# A helical minibinder against Gemmobacter dihydrodipicolinate reductase

This site on Gemmobacter dihydrodipicolinate reductase asks a binder to cover nonpolar side chains while also accommodating charged groups of both signs and exposed backbone. The starting design, an 87-residue minibinder, meets it with helices 1 and 3. All structures and outcomes here are computed, and none has been confirmed by experiment.

Target sequence: MRIVRHATRPALTALVALLPGAAWAEDRPALSAEAFEALTEGRIMDHFEAGGRYGAEEYLPGRRVIWQDAEGCMTGRWFEAGGLICFVYDGQEGSWCWTYHPDAEGLTARLDGDPAARPILLRPSALPLSCPQESPLS

Starting binder: MSFKEVSNKIFLLMVSFYAKAQEITDYEEFKKEVEEFNKKLNELLKELDKHPIASLQIIRPVASLFKIKKFLEKEFKELAEELKKQQ

A model of the two together, with the target as the first chain:
Amino acid sequence: MRIVRHATRPALTALVALLPGAAWAEDRPALSAEAFEALTEGRIMDHFEAGGRYGAEEYLPGRRVIWQDAEGCMTGRWFEAGGLICFVYDGQEGSWCWTYHPDAEGLTARLDGDPAARPILLRPSALPLSCPQESPLS
Amino acid sequence: MSFKEVSNKIFLLMVSFYAKAQEITDYEEFKKEVEEFNKKLNELLKELDKHPIASLQIIRPVASLFKIKKFLEKEFKELAEELKKQQ
């Protein structure tokens, strides 16, 4: 899973909004790598942030992935490191590491397993990926 | 219901129940909840069976669903054993 950079906006002077108290009690235990693999392999998950849907990931056998966002498609893989699920993408440096928590509609992801991190919501996709090398079958 | 719709419903039922099962602390409640889950799952699997498995676009998601189901069966056996020890 790749984080989409938000467009920078001038920070307005804003009061910190009080979050509903339920946010801290809502994360269920993080999935093990085995559970994450079992629940995702063979599926496509839409990824949502506060601004809405920003991409989708297809989970392939062998812990391989295809990520699609507004910039196109990338192939990659994931692995377990330090109790986190980490992604690397072909042609990109570095990794992105997460914990994944079941919720009522799919999964919640937390960057670096930080419960205060912005939630990324994973939901079943209704559509196949639209990558330049693939044609939809009809 | 389209294949993708029923496939996603089965997936969400399994993920949602996996999460719920982790919170159950009473063995008799766990047994009852698993029975209700299995009934709902079997109804959706009957809907899934109405779709011919004739392409890789269908074979892979179906294989995924049964792989998840097998994983849950193992996890529920282990959780049942742990809950029995606590009684």
């Amino acid at each position: 899973m790749r984080i989409v950079r938000h467009a920078t906006r001038p920070a307005l002077t804003a009061l910190v909004a009080l979050l509903p108290g339920a946010a801290w009690a809502e994360d269920r235990p993080a999935l093990s790598a085995e559970a994450f693999e079992a629940l995702t392999e063979g599926r496509i998950m839409d990824h949502f942030e506060a601004g809405g849907r920003y991409g989708a990931e297809e989970y392939l056998p062998g812990r391989r992935v295809i990520w699609q966002d507004a910039e196109g498609c990338m192939t990659g893989r994931w692995f377990e490191a330090g109790g986190l699920i980490c992604f690397v993408y072909d042609g990109q440096e570095g990794s992105w590491c997460w914990t994944y928590h079941p919720d009522a509609e799919g999964l919640t992801a937390r960057l670096d397993g930080d419960p205060a991190a912005r939630p990324i919501l994973l939901r079943p996709s209704a559509l196949p990926l639209s990558c330049p090398q693939e044609s939809p079958l009809s | 219901m389209s294949f993708k719709e029923v496939s996603n419903k089965i997936f969400l039922l399994m993920v949602s129940f996996y999460a719920k099962a982790q919170e159950i602390t009473d063995y008799e409640e766990f047994k009852k909840e698993v029975e209700e889950f299995n009934k709902k799952l079997n109804e959706l699997l009957k809907e899934l069976d109405k779709h011919p498995i004739a392409s890789l676009q269908i074979i892979r998601p179906v294989a995924s669903l049964f792989k998840i189901k097998k994983f849950l069966e193992k996890e529920f056996k282990e959780l049942a054993e742990e809950l029995k020890k606590q009684q």

Each candidate is made from the incumbent, the best design so far, and compared with it. Changes are always in the binder, and they come in pairs, so neither can usually be credited alone.

## Around the target's E41–R43 stretch

The first candidate changes S to Q at position 7 and S to T at position 64, and predicted affinity is sharply down. On helix 1, Q7 gains a backbone hydrogen bond with target R43. On helix 3, S64 hydrogen-bonds to the backbone of target E41 and rests against G42, whereas T64 only leans on E41. The added methyl may fit poorly so close to the target's main chain.

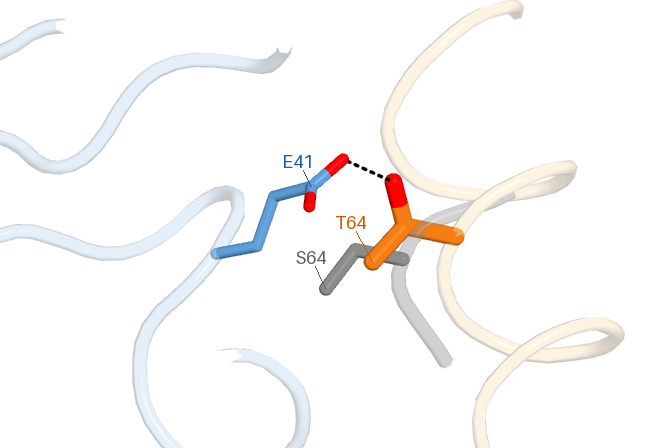
S to T at position 64 by target E41, with the old binder laid onto the new pose; close-ups show old side chains gray, new ones orange and target residues blue. In every panel, a dashed line is a polar contact in that particular model; only those that persist from model to model count as bonds in the text.

The variant with S to T at position 7 and F to Y at position 71 is expected to bind far less tightly than the incumbent. Position 7 still grazes target R43, and the ring at 71 still lies on target E34, A35 and A38. The contacts do not explain the loss.

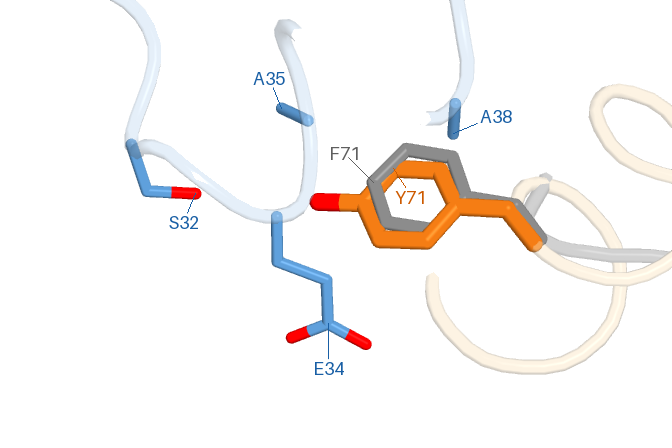
F to Y at position 71, with target S32, E34, A35 and A38.

In the model, Q to M at position 57 with S to E at position 64 leaves the binder much worse at binding. No reliable pose emerges. Q57 only brushes the target, so the likelier cause is a long, acidic side chain replacing serine beside target E41.

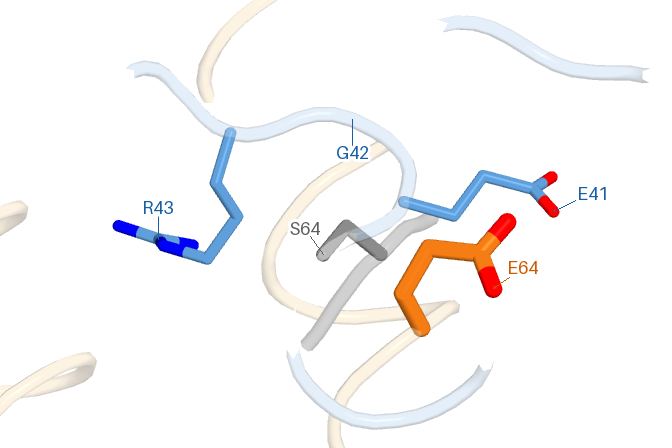
S to E at position 64, laid onto the earlier design's pose, with target E41, G42 and R43.

Changing N to D at position 8 and I to V at position 68 is predicted to be highly detrimental. D8 keeps its contact with target P124 and adds a salt bridge to R43, while the smaller V68 still reaches target L39. The contacts show no clear cause, but a new charge pair evidently does not guarantee a better design.

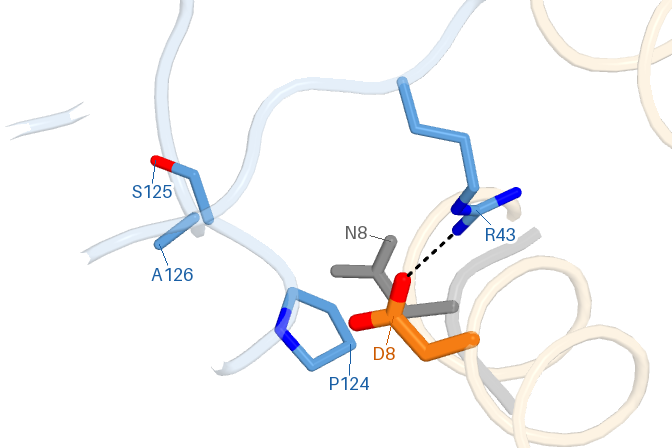
N to D at position 8, with target R43, P124, S125 and A126.

## The loops at the rim

According to the model, K to Q at position 4 with Q to R at position 57 increases binding. K4 simply rests on target A126. Q4 keeps that contact and adds a hydrogen bond to the backbone of target S125, a natural partner for an amide. R57 only skims target P128, so position 4 is the more plausible source of the gain. Both changes are carried forward in the new incumbent.

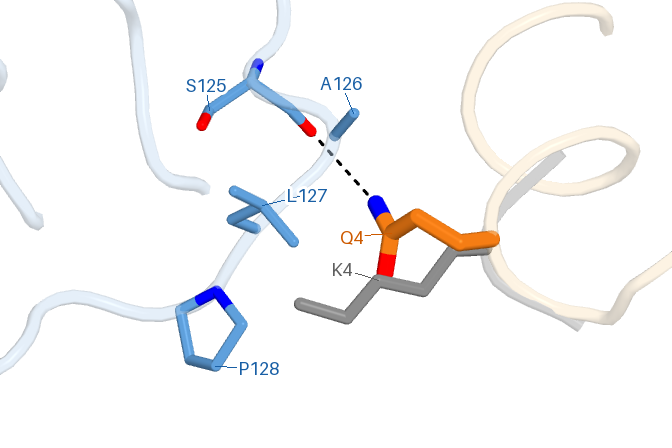
K to Q at position 4, with target S125, A126, L127 and P128.

With E to D at position 23 and R to K at position 57, predicted affinity is about flat. D23, near the end of helix 1, no longer packs against target R28 but keeps the salt bridge, and K57 gives up a marginal contact. Either acid seems to serve at 23. The incumbent stays.

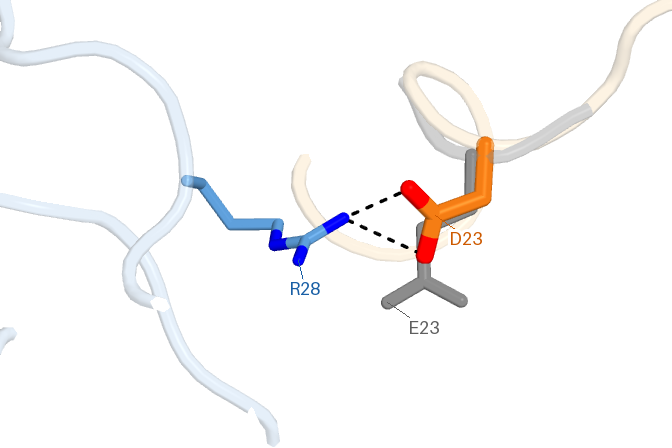
E to D at position 23, with target R28.

A candidate with N to T at position 8 and R to T at position 60 is expected to bind much more weakly than the incumbent. Here N8 hydrogen-bonds to the backbone of target S125, a bond the shorter, branched threonine loses. On helix 3, T60 keeps contact with target G42 but lets go of L137. Either loss could contribute.

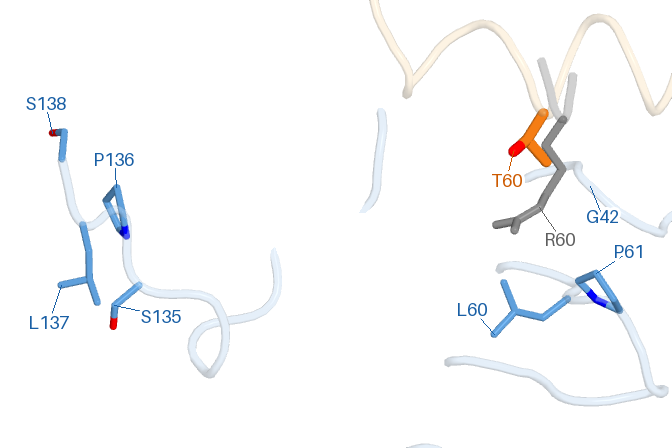
R to T at position 60, with target G42, L60, P61 and S135 to S138.

## The face of helix 1

In the model, F to Q at position 11 with S to M at position 16 makes a far poorer binder. F11 spans target R43, M45 and P124. Q11 hydrogen-bonds to target R43 and the L39 backbone but leaves M45 and P124, while M16 adds target D103 to its contact with A104. The new bonds probably cannot replace the nonpolar surface that the ring covers.

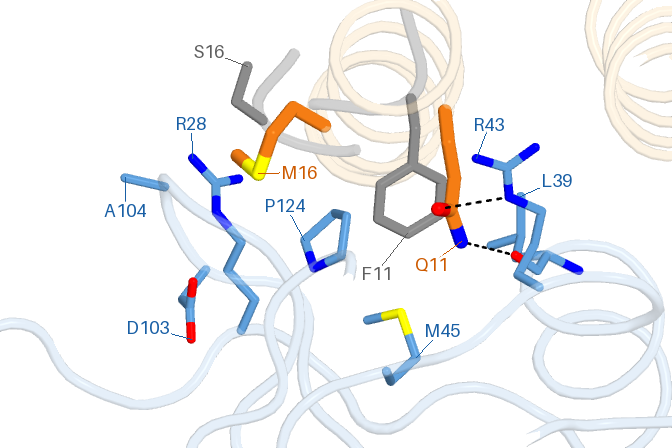
F to Q at position 11 and S to M at position 16, with target R28, L39, R43, M45, D103, A104 and P124.

Changing V to L at position 6 and A to G at position 19 is predicted to be beneficial. Position 6 has no lasting target contact either way. A19 sits against target R28, P102 and D103, whereas G19 only grazes R28 and P102. Nearby, binder S16 gains a backbone hydrogen bond with target R28, and binder V15 and Y18 pick up target L39 and L31, respectively. Losing the methyl may let the helix settle differently, though leucine's greater helix propensity could also help. This candidate becomes the incumbent.

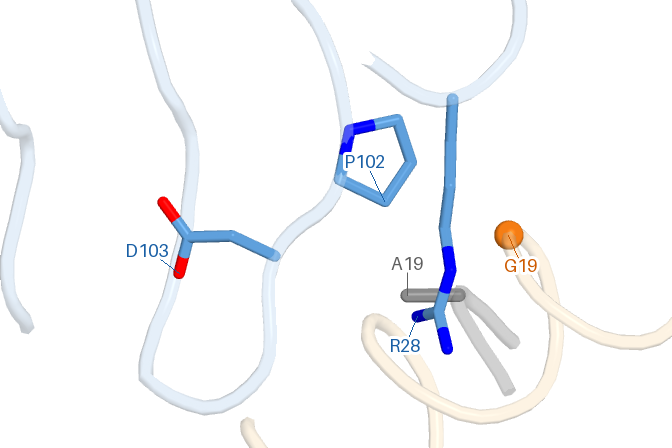
A to G at position 19, with target R28, P102 and D103.

## Where the two helices meet the target

According to the model, N to K at position 42 with L to D at position 65 greatly decreases binding. Position 42, on helix 2, has no steady target contact, and D65 loses the leucine's slight touch on target R43. The pose shifts, and binder N8 loses its hydrogen bonds to target R43 and S125.

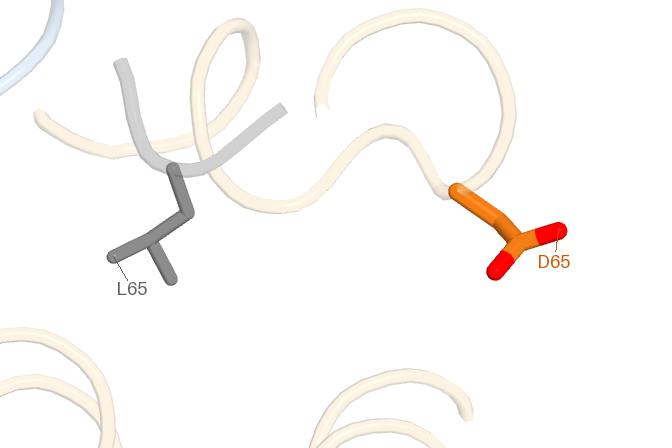
L to D at position 65, with the old binder laid onto the new pose and no target residue near enough to draw.

Pairing D to K at position 49 with the same L to D at position 65 also sends predicted affinity far down. Position 49, on helix 2, likewise makes no steady target contact. This time D65 forms a salt bridge with target R43, yet binder N8 loses the same bonds. The shared change is the natural suspect, and L65 may help hold the binder in shape.

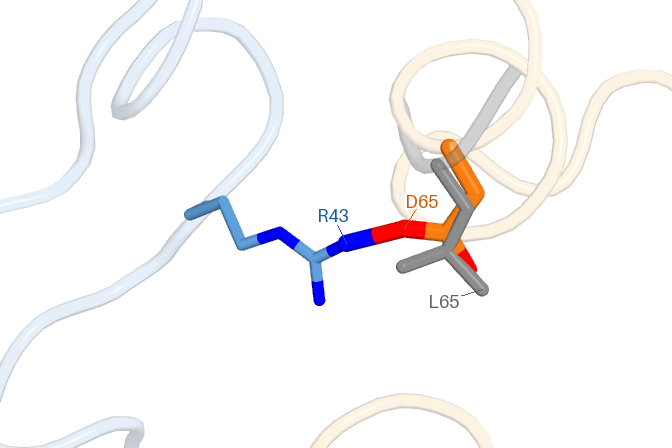
L to D at position 65, with target R43.

The variant with F to E at position 11 and F to Y at position 71 is expected to bind far less well than the incumbent. The model cannot place it with confidence. A carboxylate is probably a poor substitute for a ring over target M45 and P124, although Y71 has also appeared in an earlier losing pair.

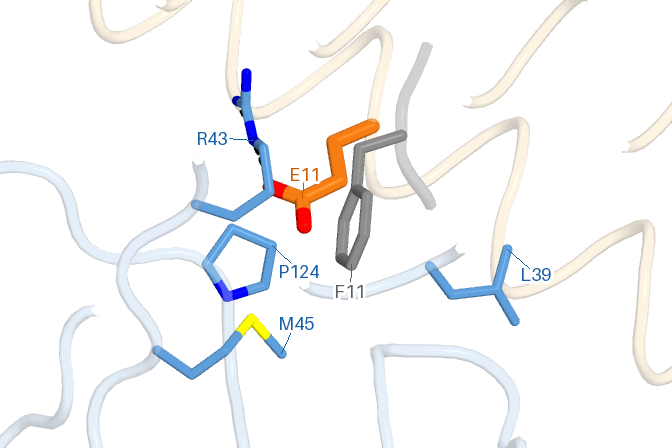
F to E at position 11, with target L39, R43, M45 and P124.

In the model, L to Q at position 65 with I to R at position 68 leaves binding much weaker. Q65 has no steady target contact. R68 trades the isoleucine's nonpolar contact with target L39 for hydrogen bonds to the backbone of A38 and E41. The pose moves, and binder Q4 and N8 both lose hydrogen bonds, which suggests that these aliphatic residues help seat the helices.

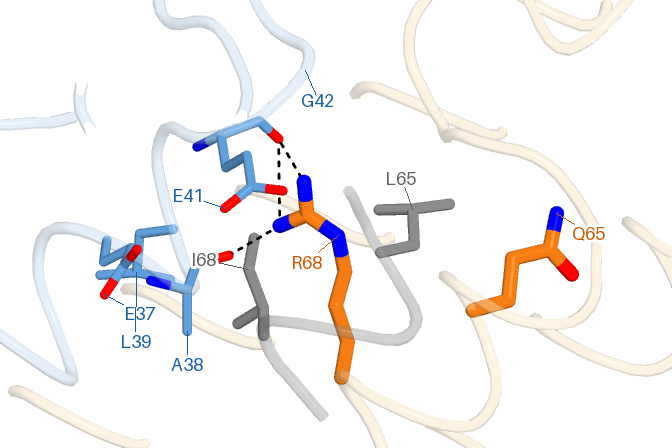
L to Q at position 65 and I to R at position 68, with the old binder laid onto the new pose, beside target E37, A38, L39, E41 and G42.

## Polar contacts and the target's helical patch

Changing S to R at position 7 and N to R at position 8 is predicted to be strongly detrimental. In the incumbent, both residues hydrogen-bond to target R43. R7 instead brings a like charge close to it, and R8 keeps only the contact with target P124. Repulsion and lost hydrogen bonds probably act together.

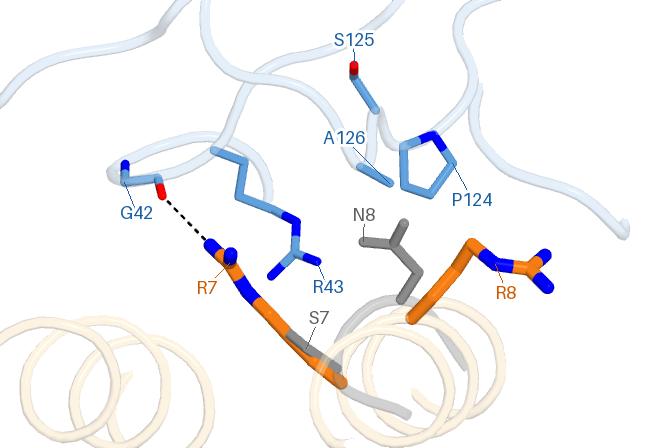
S to R at position 7 and N to R at position 8, with target G42, R43, P124, S125 and A126.

According to the model, Y to Q at position 18 with K to N at position 20 cuts binding severely. Y18 covers target L31, A35 and L39, but Q18 reaches only L39. N20 gains a hydrogen bond to target R28, which apparently cannot offset uncovering that hydrophobic patch.

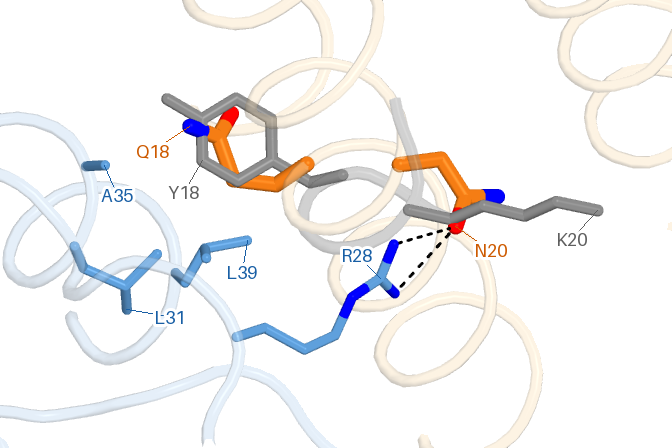
Y to Q at position 18 and K to N at position 20, with target R28, L31, A35 and L39.

With Q to E at position 4 and L to Y at position 65, predicted affinity drops steeply. E4 loses hold of target S125 and A126, perhaps because a carboxylate cannot donate a hydrogen bond as an amide can. Y65 hydrogen-bonds to target R43, but neighbouring binder S64 loses its own bond to R43 and its contact with G42.

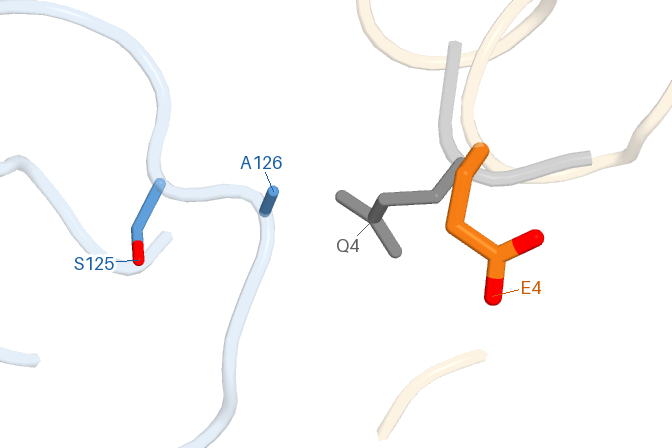
Q to E at position 4, with target S125 and A126.

A candidate with L to P at position 56 and S to E at position 64 is expected to bind far less tightly than the incumbent. As with the earlier E64 variant, no dependable pose results. L56 has no steady target contact, but proline could distort helix 3, while glutamate removes the serine that fits against target E41, G42 and R43.

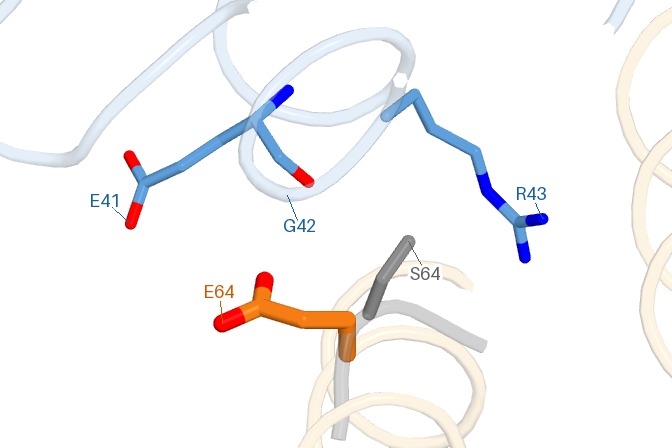
S to E at position 64, with target E41, G42 and R43.

In the model, N to A at position 8 with F to H at position 71 leaves the binder far worse at binding. A8 still touches target P124 but has no polar group for R43 or S125. H71, smaller and more polar than phenylalanine, comes away from target E34, A35 and A38. Both helices lose contacts, so either change could be responsible.

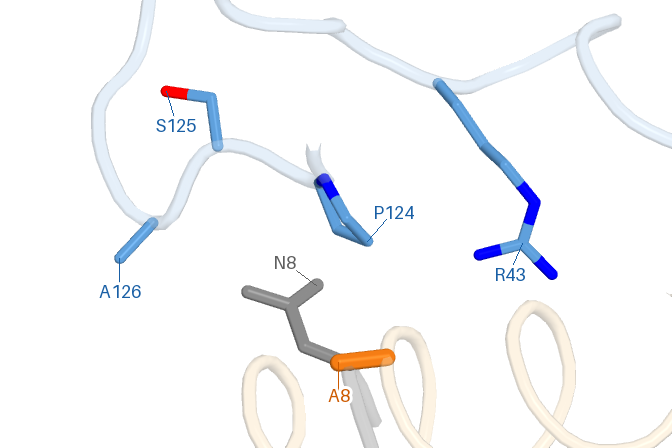
N to A at position 8, with target R43, P124, S125 and A126.

Changing R to L at position 60 and K to N at position 67 is predicted to be roughly neutral. The salt bridges from binder R60 to target E58 and from binder K67 to target E41 both disappear, suggesting that they add little. This also points toward position 8 in the earlier pair of threonine changes. The incumbent stays.

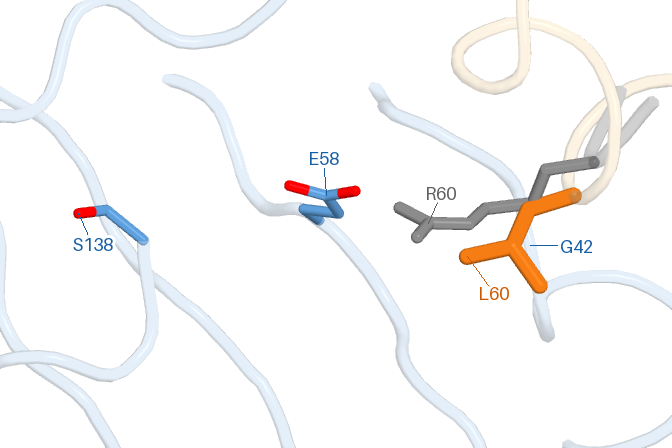
R to L at position 60, with target G42, E58 and S138.

## The whole interface

The best design carries K to Q at position 4, V to L at position 6, A to G at position 19 and Q to R at position 57. It is predicted to bind far better than the start, with a confidently modelled interface.

Final binder: MSFQELSNKIFLLMVSFYGKAQEITDYEEFKKEVEEFNKKLNELLKELDKHPIASLRIIRPVASLFKIKKFLEKEFKELAEELKKQQ

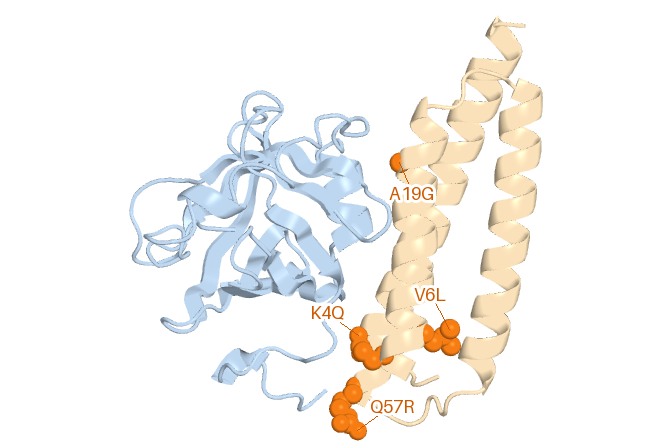
The final complex, with the target pale blue, the binder pale orange and side chains that differ from the start as orange spheres.

The predictions favor a binder that covers the target's nonpolar patches with F11 over M45 and P124, Y18 over L31, A35 and L39, I68 on L39, and F71 along the E34–A38 helix. Around these they favor neutral polar side chains: amides at binder positions 4 and 8 for the target's S125 backbone, and serines at 7 and 64 beside target R43. Glycine at 19 suits the approach to target R28, and leucine at 65 is worth keeping despite its slight contact.

The salt bridges from binder positions 60 and 67 look dispensable, and either acid appears acceptable at 23. The predictions argue against more polar replacements for the hydrophobic residues, larger side chains at 64, and charges at 7, 8 or 65 near target R43, even acids that pair with it.